# Design review: a minibinder for 3-dehydroquinate dehydratase

The target is 3-dehydroquinate dehydratase from *Methanothermobacter thermautotrophicus*.

Target sequence: MNTKICVPVFEKTAPEVTESAGRAIDAGADILEIRIDGLQNPGEVNIRELIEDIGFPVIATNRSPVEGGHFSGSEDERIKLLMAAAEVADFVDIELSSAREDIERVTGSARRSIVSYHNFRETPSLEALLRIVRMAKEMGDIAKVAVMPENLADTLVVLQLLTFEEDTVAISMGELGKYTRVAAALFGSPITFASMGRGTAPGQMDVDVTRKMIGELMPED

Starting binder sequence: SEEENIERIAAKIARNPRPARALIELLRYFPPNDGPDDAVRKIANASSALEAFRAFVRFLEEKYERRAQ

Predicted complex (target, then binder):
């Protein structure tokens, strides 16, 4: 079992992205997520060069405002930047809520693709999540769902989803769902998201803690 | 049903050679860290992965109920 620990890099300038990437690598990340929507002036950044210069496995993400992102330009600009990143990144992440044509353009530029769904308000039913995952996997290589639990049963739905679907990242967000970021490794989630020792997001854990706990759940021979 | 989901999840956890230990380690990440000694004892003394996971789930329910109040 080889769940990858991904560290998101969310910085305002290209030099800060490079420095943060170095720290994330030193902290033990297996892959980085470069959040293009964090950049203050992304049109002035050579995104391809930035990713190439990092020289480490990367998920390129330009998170849509609709799904919690910070990109302030036009949708066309968001997609063009993401397509450029996709040509050199190991993965690209594009939201299922995007126009189908745009999903196809981005995934067509990419080595591998993640088609993602975020719900910051609730956890849809298992049946709804299965439909979302299957739609996402028709359009990309990996489905990602991140949903907000209102109760324990909601967090268990996320784990249950993973018993039915491979090539799927499933996250129960917030403090109640925090354990699922580690427990999902038991169910074959290919990627889990963790933070560096500073700037911990709600529901994320430090990289070293995440690696230790996954090791406890998935002991070596 | 919820019980059927718990059983299916527990069956997956049973493939871990030390399921009780793994579940106990996860307890460390549930704030507030108010002394989960009873949960640790119940999980450690479970006779099966299913009983260990049930004890873990009950602990989560108790933490959620305290937060909701």
């Amino acid at each position: 079992m080889n769940t990858k620990i991904c560290v998101p890099v969310f910085e305002k300038t290209a030099p800060e992205v490079t420095e943060s990437a170095g720290r994330a690598i030193d902290a033990g990340a297996d892959i980085l997520e470069i959040r293009i929507d964090g950049l203050q002036n992304p049109g002035e950044v050579n995104i391809r060069e930035l990713i190439e210069d990092i020289g480490f496995p990367v998920i390129a993400t330009n998170r849509s405002p609709v799904e919690g992102g910070h990109f302030s330009g036009s949708e066309d600009e968001r997609i063009k930047l993401l397509m450029a990143a996709a040509e050199v990144a190991d993965f690209v992440d594009i939201e299922l809520s995007s126009a189908r044509e745009d999903i196809e353009r981005v995934t067509g530029s990419a080595r591998r693709s993640i088609v993602s769904y975020h719900n910051f308000r609730e956890t849809p039913s298992l049946e709804a999540l299965l439909r979302i995952v299957r739609m996402a996997k028709e359009m990309g290589d990996i489905a990602k769902v991140a949903v907000m639990p209102e109760n324990l049963a909601d967090t268990l739905v996320v784990l249950q989803l993973l018993t039915f679907e491979e090539d799927t990242v499933a996250i129960s967000m917030g403090e109640l769902g925090k354990y699922t970021r580690v427990a999902a490794a038991l169910f074959g989630s290919p990627i889990t998201f963790a933070s560096m020792g500073r700037g911990t997001a709600p529901g994320q854990m430090d990289v070293d803690v995440t690696r230790k706990m996954i090791g406890e759940l998935m002991p070596e021979d | 049903s919820e019980e059927e989901n718990i059983e299916r999840i527990a069956a997956k956890i049973a493939r871990n050679p030390r399921p009780a230990r793994a579940l106990i380690e996860l307890l460390r990440y549930f704030p507030p860290n108010d002394g989960p000694d009873d949960a640790v004892r119940k999980i450690a003394n479970a006779s099966s992965a299913l009983e260990a996971f049930r004890a873990f789930v009950r602990f989560l329910e108790e933490k959620y109920e305290r937060r909701a109040q």

All structures and outcomes here are computed predictions, and none has been tested experimentally.

## Step 1: Tyr64→Asp

Tyr64→Asp, in binder helix 4, gives a large predicted gain over the starting design. Tyrosine touches target Glu150, Asn151 and Leu176 and hydrogen-bonds to the Glu150 backbone. Aspartate lies against target Asn151 and Leu152 and bonds to the backbone of Leu152 and Ala153. These sit at the start of a helix, where exposed amide groups suit a carboxylate, so helix capping is a likely explanation. This variant becomes the reference, the design on which further changes are made and judged.

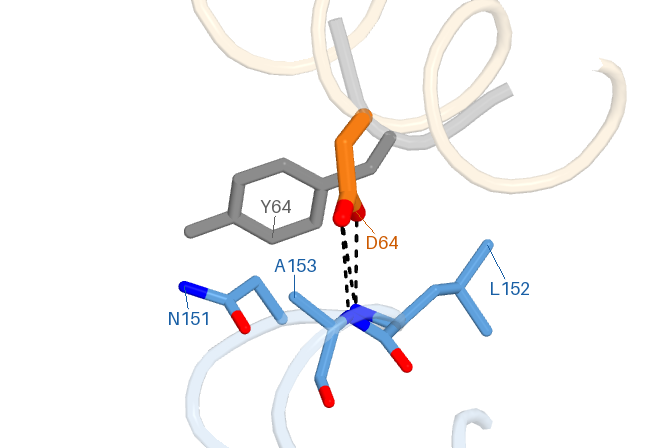
Tyr64→Asp beside target Asn151, Leu152 and Ala153, with the old binder overlaid on the new pose (old side chain gray, new orange, target residues blue). Each close-up shows one of several predicted models, with close polar atoms joined by dashes; only those that persist from model to model count as bonds in the text.

## Step 2: Asn5→Leu + Ile9→Trp

Predicted affinity falls with Asn5→Leu + Ile9→Trp, both in binder helix 1. Position 5 leaves target Gln160 for Leu126 and Phe164. At position 9, tryptophan keeps target Gln160, Thr163 and Phe187 but exchanges Leu159 for Leu156. The bulky indole may fit poorly, or the polar asparagine may be missed; the pair does not separate these possibilities. Neither change is kept.

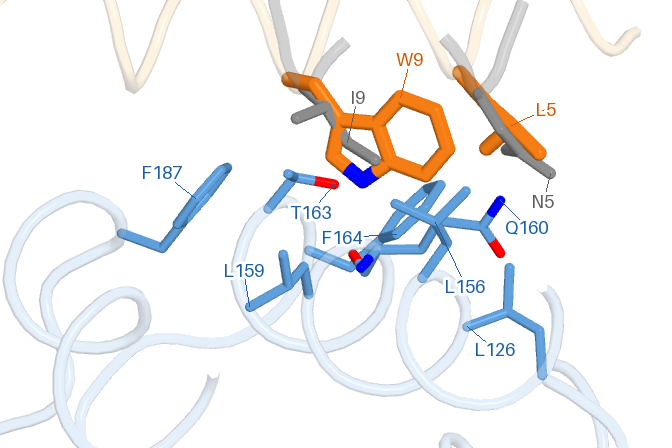
Asn5→Leu + Ile9→Trp among target Leu126, Leu156, Leu159, Gln160, Thr163, Phe164 and Phe187.

## Step 3: Leu26→Val

Leu26→Val, in binder helix 2, leaves predicted affinity about level. Valine retains leucine's contacts with target Ala183 and Leu217 and adds Tyr179. This hydrophobic patch appears to accept a shorter side chain without rewarding it. The reference keeps leucine.

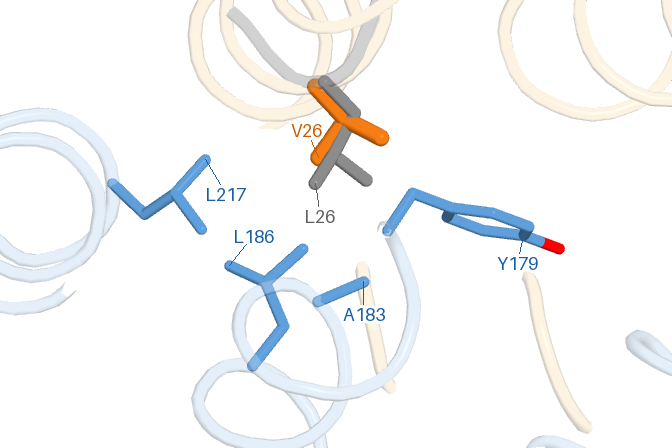
Leu26→Val with target Tyr179, Ala183, Leu186 and Leu217.

## Step 4: Tyr29→Met

Tyr29→Met, further along helix 2, matches the reference in silico. Both side chains meet target Lys178 and Tyr179. Methionine gives up a hydrogen bond to the target Glu175 backbone and reaches Val182, Met205 and Met213. Wider nonpolar contact may simply offset the lost bond, and the change is not adopted.

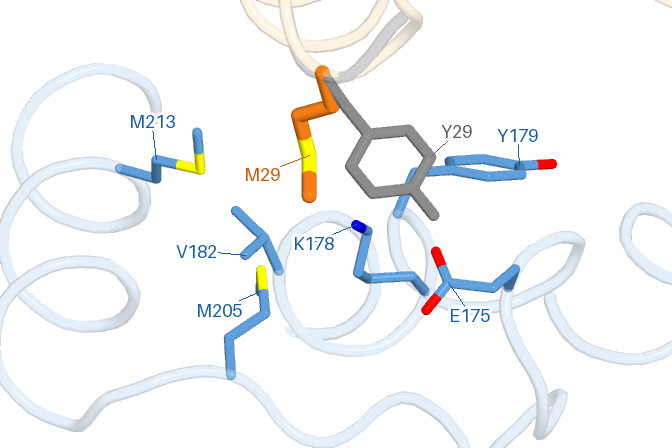
Tyr29→Met with target Glu175, Lys178, Tyr179, Val182, Met205 and Met213.

## Step 5: Ala22→His + Leu60→Val

Ala22→His + Leu60→Val is predicted to destabilize the complex severely. In the reference, Ala22 in binder helix 2 rests against target Leu186, while Leu60 in helix 4 meets target Leu152 and Leu156. The variant cannot be placed reliably on the target, so its contacts are unknown. Histidine could crowd a tight nonpolar site, and valine could fall short of the target leucines. Either or both may be responsible, and the pair is dropped.

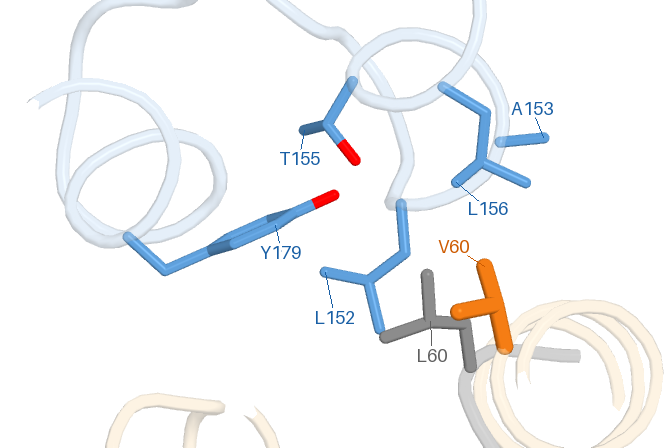
Leu60→Val with target Leu152, Ala153, Thr155, Leu156 and Tyr179.

## Step 6: Ile9→Thr

With Ile9→Thr in helix 1, predicted affinity rises. Isoleucine touches target Leu159, Gln160, Thr163 and Phe187, whereas the smaller, more polar threonine keeps only Thr163 and Phe187. No new interaction appears, so the contacts do not explain the gain. Thr9 enters the reference.

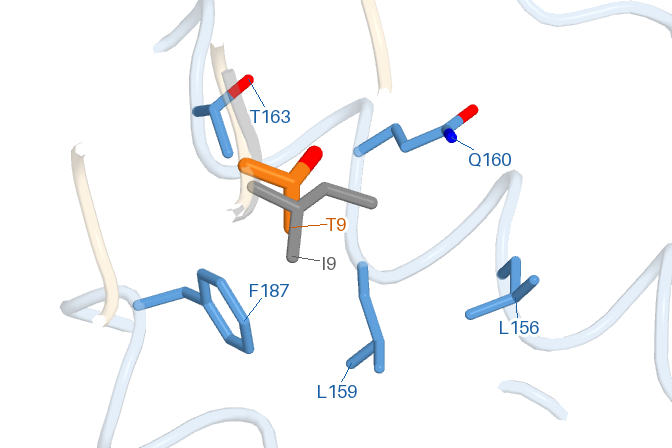
Ile9→Thr with target Leu156, Leu159, Gln160, Thr163 and Phe187.

## Step 7: Ile13→Leu + Leu26→Ile

Ile13→Leu + Leu26→Ile, in helices 1 and 2, outperforms the reference in silico. Position 13 stays against target Phe187, and position 26 adds target Tyr179 to Ala183 and Leu217. Nearby, binder Lys12 gains hydrogen bonds to the backbone of target Leu162 and Phe187. Both changes move a branch point while preserving size, which suggests a better fit of shape, though neither can be credited alone. Both are carried forward.

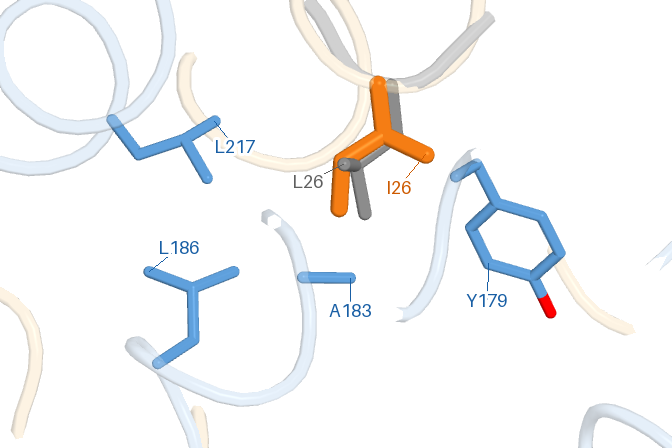
Leu26→Ile with target Tyr179, Ala183, Leu186 and Leu217.

## Step 8: Thr9→Phe

Thr9→Phe brings neither a predicted gain nor a loss. The ring keeps target Thr163 and Phe187 and extends to Leu159 and Gln160. Elsewhere on helix 1, binder Arg8 loses a hydrogen bond to target Thr163, and binder Lys12 loses its bonds to the target backbone. These effects may cancel, and the tolerance of phenylalanine argues against a simple preference for small residues here. Thr9 stays.

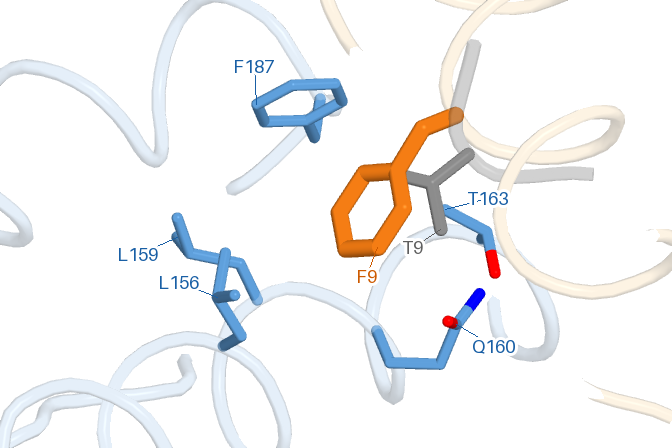
Thr9→Phe with target Leu156, Leu159, Gln160, Thr163 and Phe187.

## Step 9: Asn16→Val

Predicted affinity is essentially unchanged by Asn16→Val, in the loop after binder helix 1. Asparagine hydrogen-bonds to the backbone of target Leu217. Valine's side chain cannot do so and leans on target Leu186 instead. This looks like an even exchange of polar for nonpolar contact, and the reference stands.

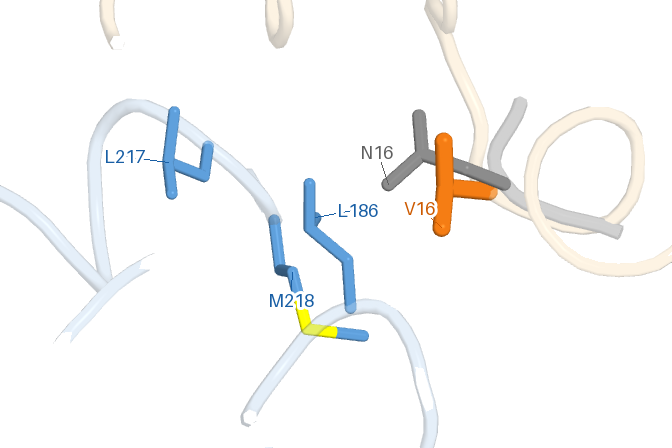
Asn16→Val with target Leu186, Leu217 and Met218.

## Step 10: Lys12→Leu + Asn16→Val

Lys12→Leu + Asn16→Val produces a predicted loss. Leucine preserves lysine's contact with target Thr163 and Phe187 but lacks the amine to bond with the backbone of Leu162 and Phe187. Valine again trades target Leu217 for Leu186. Since Val16 alone is neutral, the loss points to Leu12, by itself or in combination. Removing hydrogen bonds at both positions may leave the end of helix 1 poorly anchored. The pair is set aside.

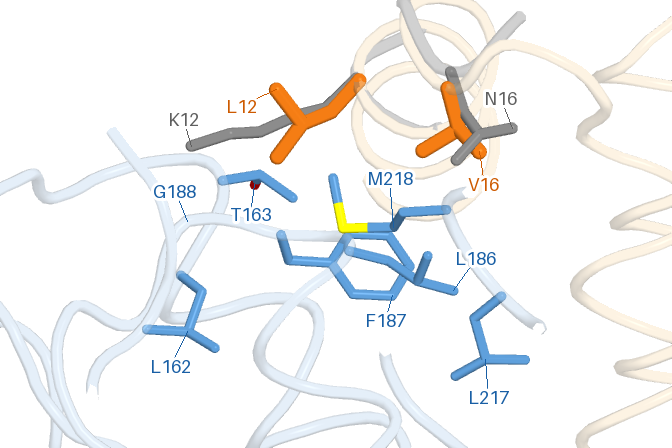
Lys12→Leu + Asn16→Val with target Leu162, Thr163, Leu186, Phe187, Leu217 and Met218.

## Step 11: Arg67→Trp

Arg67→Trp, near the end of helix 4, performs on a par with the reference in silico. Arginine touches target Leu176, while tryptophan lies against target Glu150 and Asn151. These polar neighbors probably offer a large aromatic ring little burial. Arg67 is retained.

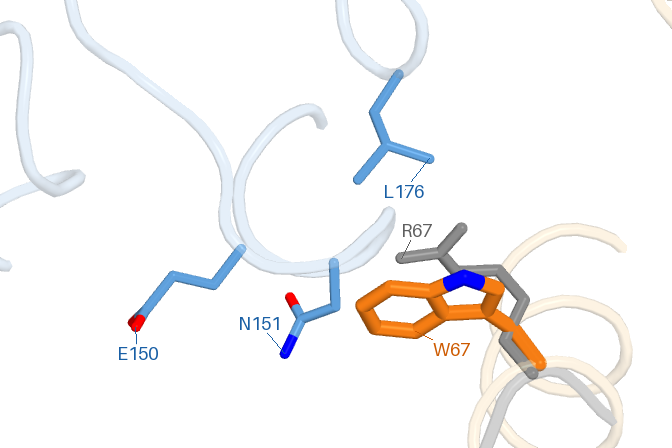
Arg67→Trp with target Glu150, Asn151 and Leu176.

## Step 12: Tyr29→Leu + Asp64→Ile

Tyr29→Leu + Asp64→Ile underperforms in silico. In helix 2, leucine keeps the contact that tyrosine now makes with target Met213 and adds Tyr179 and Met205. In helix 4, isoleucine touches only target Asn151, and aspartate's bonds to the backbone of Leu152 and Ala153 disappear. Loss of the proposed cap is a plausible cause, although this step does not isolate it. Neither change is carried forward.

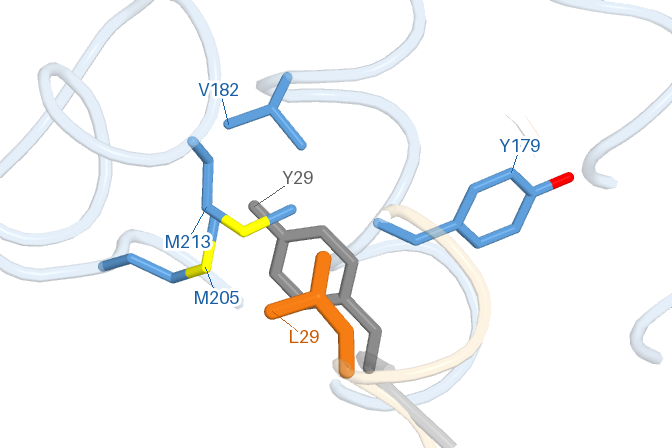
Tyr29→Leu with target Tyr179, Val182, Met205 and Met213.

## Step 13: Thr9→Asp + Lys12→Met

Thr9→Asp + Lys12→Met causes a large predicted loss. Both original helix 1 residues lie against target Thr163 and Phe187, and lysine also bonds to the target backbone. No trustworthy arrangement emerges for the variant, leaving no new contacts to interpret. Burying a carboxylate beside the Phe187 ring could be costly, and methionine cannot replace lysine's hydrogen bonds, but their shares are unknown. The reference is unchanged.

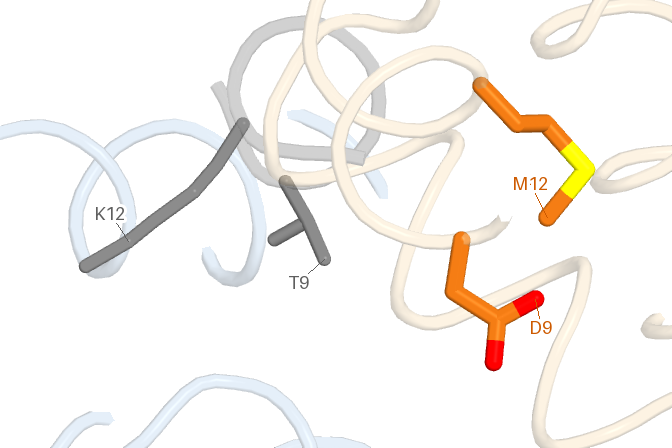
Thr9→Asp + Lys12→Met, with the old binder overlaid on the new pose and no target residue near enough to draw.

## Step 14: Lys12→Ile

With Lys12→Ile, predicted affinity holds steady. Isoleucine maintains contact with target Thr163 and Phe187 while forfeiting the backbone bonds to Leu162 and Phe187. Those bonds therefore seem dispensable in this setting, and their absence alone is unlikely to explain steps 10 and 13. The reference keeps Lys12.

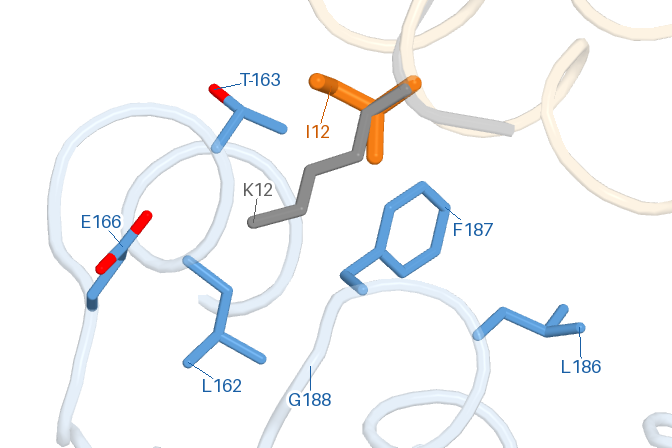
Lys12→Ile with target Leu162, Thr163, Glu166, Leu186, Phe187 and Gly188.

## Step 15: Asn16→Val + Lys63→Val

Asn16→Val + Lys63→Val is predicted to stabilize the complex. In the loop, Val16 replaces the bond to target Leu217 with nonpolar contact to Leu186 and Met218. In helix 4, position 63 touches target Leu152 before and after, and elsewhere binder Phe30 gains target Lys178, Val182 and Met205.

Val16 alone is neutral against this same reference, so the gain appears to need Val63, by itself or together with Val16. Valine may be a better neighbor for target Leu152 than a flexible, charged lysine. Both changes join the reference.

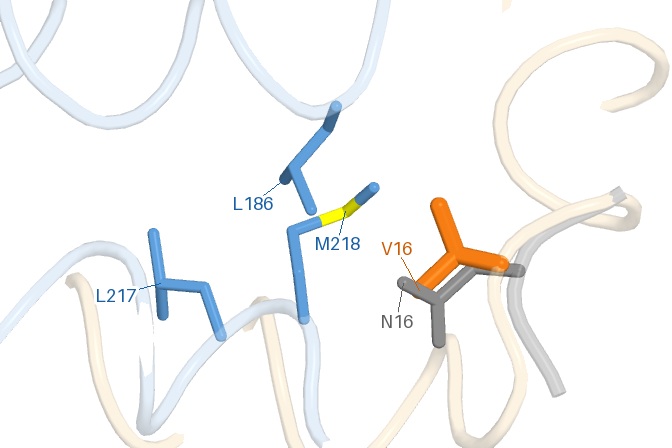
Asn16→Val beside target Leu186, Leu217 and Met218.

## Step 16: Ala22→Leu

Ala22→Leu, in helix 2, lowers predicted affinity. Alanine sits against target Leu186 and Leu217, but the larger leucine touches only Leu186. Binder Leu13 also loses target Leu186, and binder Ile26 loses target Leu217. The added bulk seems to hold neighboring side chains away from the surface, so Ala22 stays.

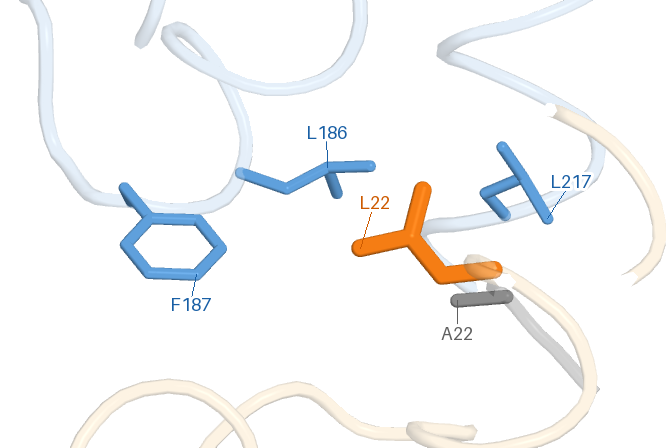
Ala22→Leu with target Leu186, Phe187 and Leu217.

## Step 17: Asp64→Val

Asp64→Val is predicted to destabilize the complex. Valine touches target Asn151, Leu152 and Ala153 but cannot accept the backbone hydrogen bonds that aspartate does. This single change supports the inference that the site favors a capping group over nonpolar contact. Asp64 is retained.

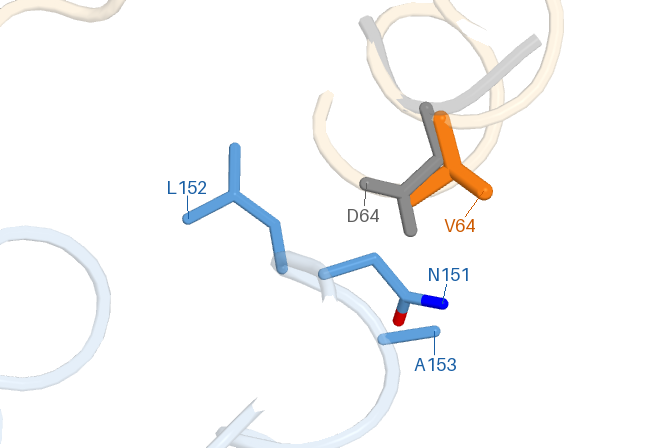
Asp64→Val with target Asn151, Leu152 and Ala153.

## The resulting design and what the target favors

The best design overall is the reference from step 15, carrying Ile9→Thr + Ile13→Leu + Asn16→Val + Leu26→Ile + Lys63→Val + Tyr64→Asp. It shows a large predicted gain over the start, and its interface is modelled with confidence.

Final binder sequence: SEEENIERTAAKLARVPRPARALIEILRYFPPNDGPDDAVRKIANASSALEAFRAFVRFLEEVDERRAQ

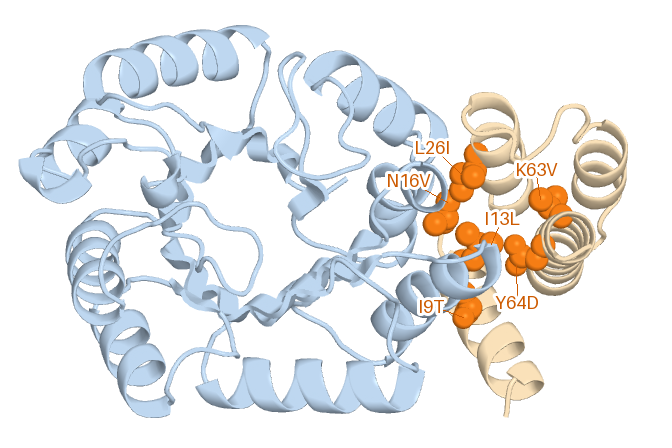
The whole final complex, with the target pale blue, the binder pale orange and side chains that differ from the start as orange spheres.

The predictions favor a mostly hydrophobic interface with a polar anchor at binder position 64, where aspartate bonds to the backbone of target Leu152 and Ala153. Beside it, nonpolar binder residues Phe56, Val57, Leu60 and Val63 cover target Leu152 and Leu156.

Binder Leu13, Val16, Ala22 and Ile26 supply aliphatic contact across target Ala183, Leu186, Phe187 and Leu217, with a small side chain preferred at 22. The rings of binder Tyr29 and Phe30 extend this surface over target Tyr179 and Met213. Around target Thr163 and Phe187, binder Arg8 contributes hydrogen bonds, position 9 does comparably well with threonine or phenylalanine, and position 12 with lysine or isoleucine.

The predictions argue against tyrosine or valine at binder position 64 and leucine at 22. Leu5, Trp9, Asp9, Leu12, Met12, His22, Leu29, Val60 and Ile64 in the binder warrant caution, though each appears only within a losing pair. Extra contact alone, as with Met29 or Phe9, brings no predicted gain.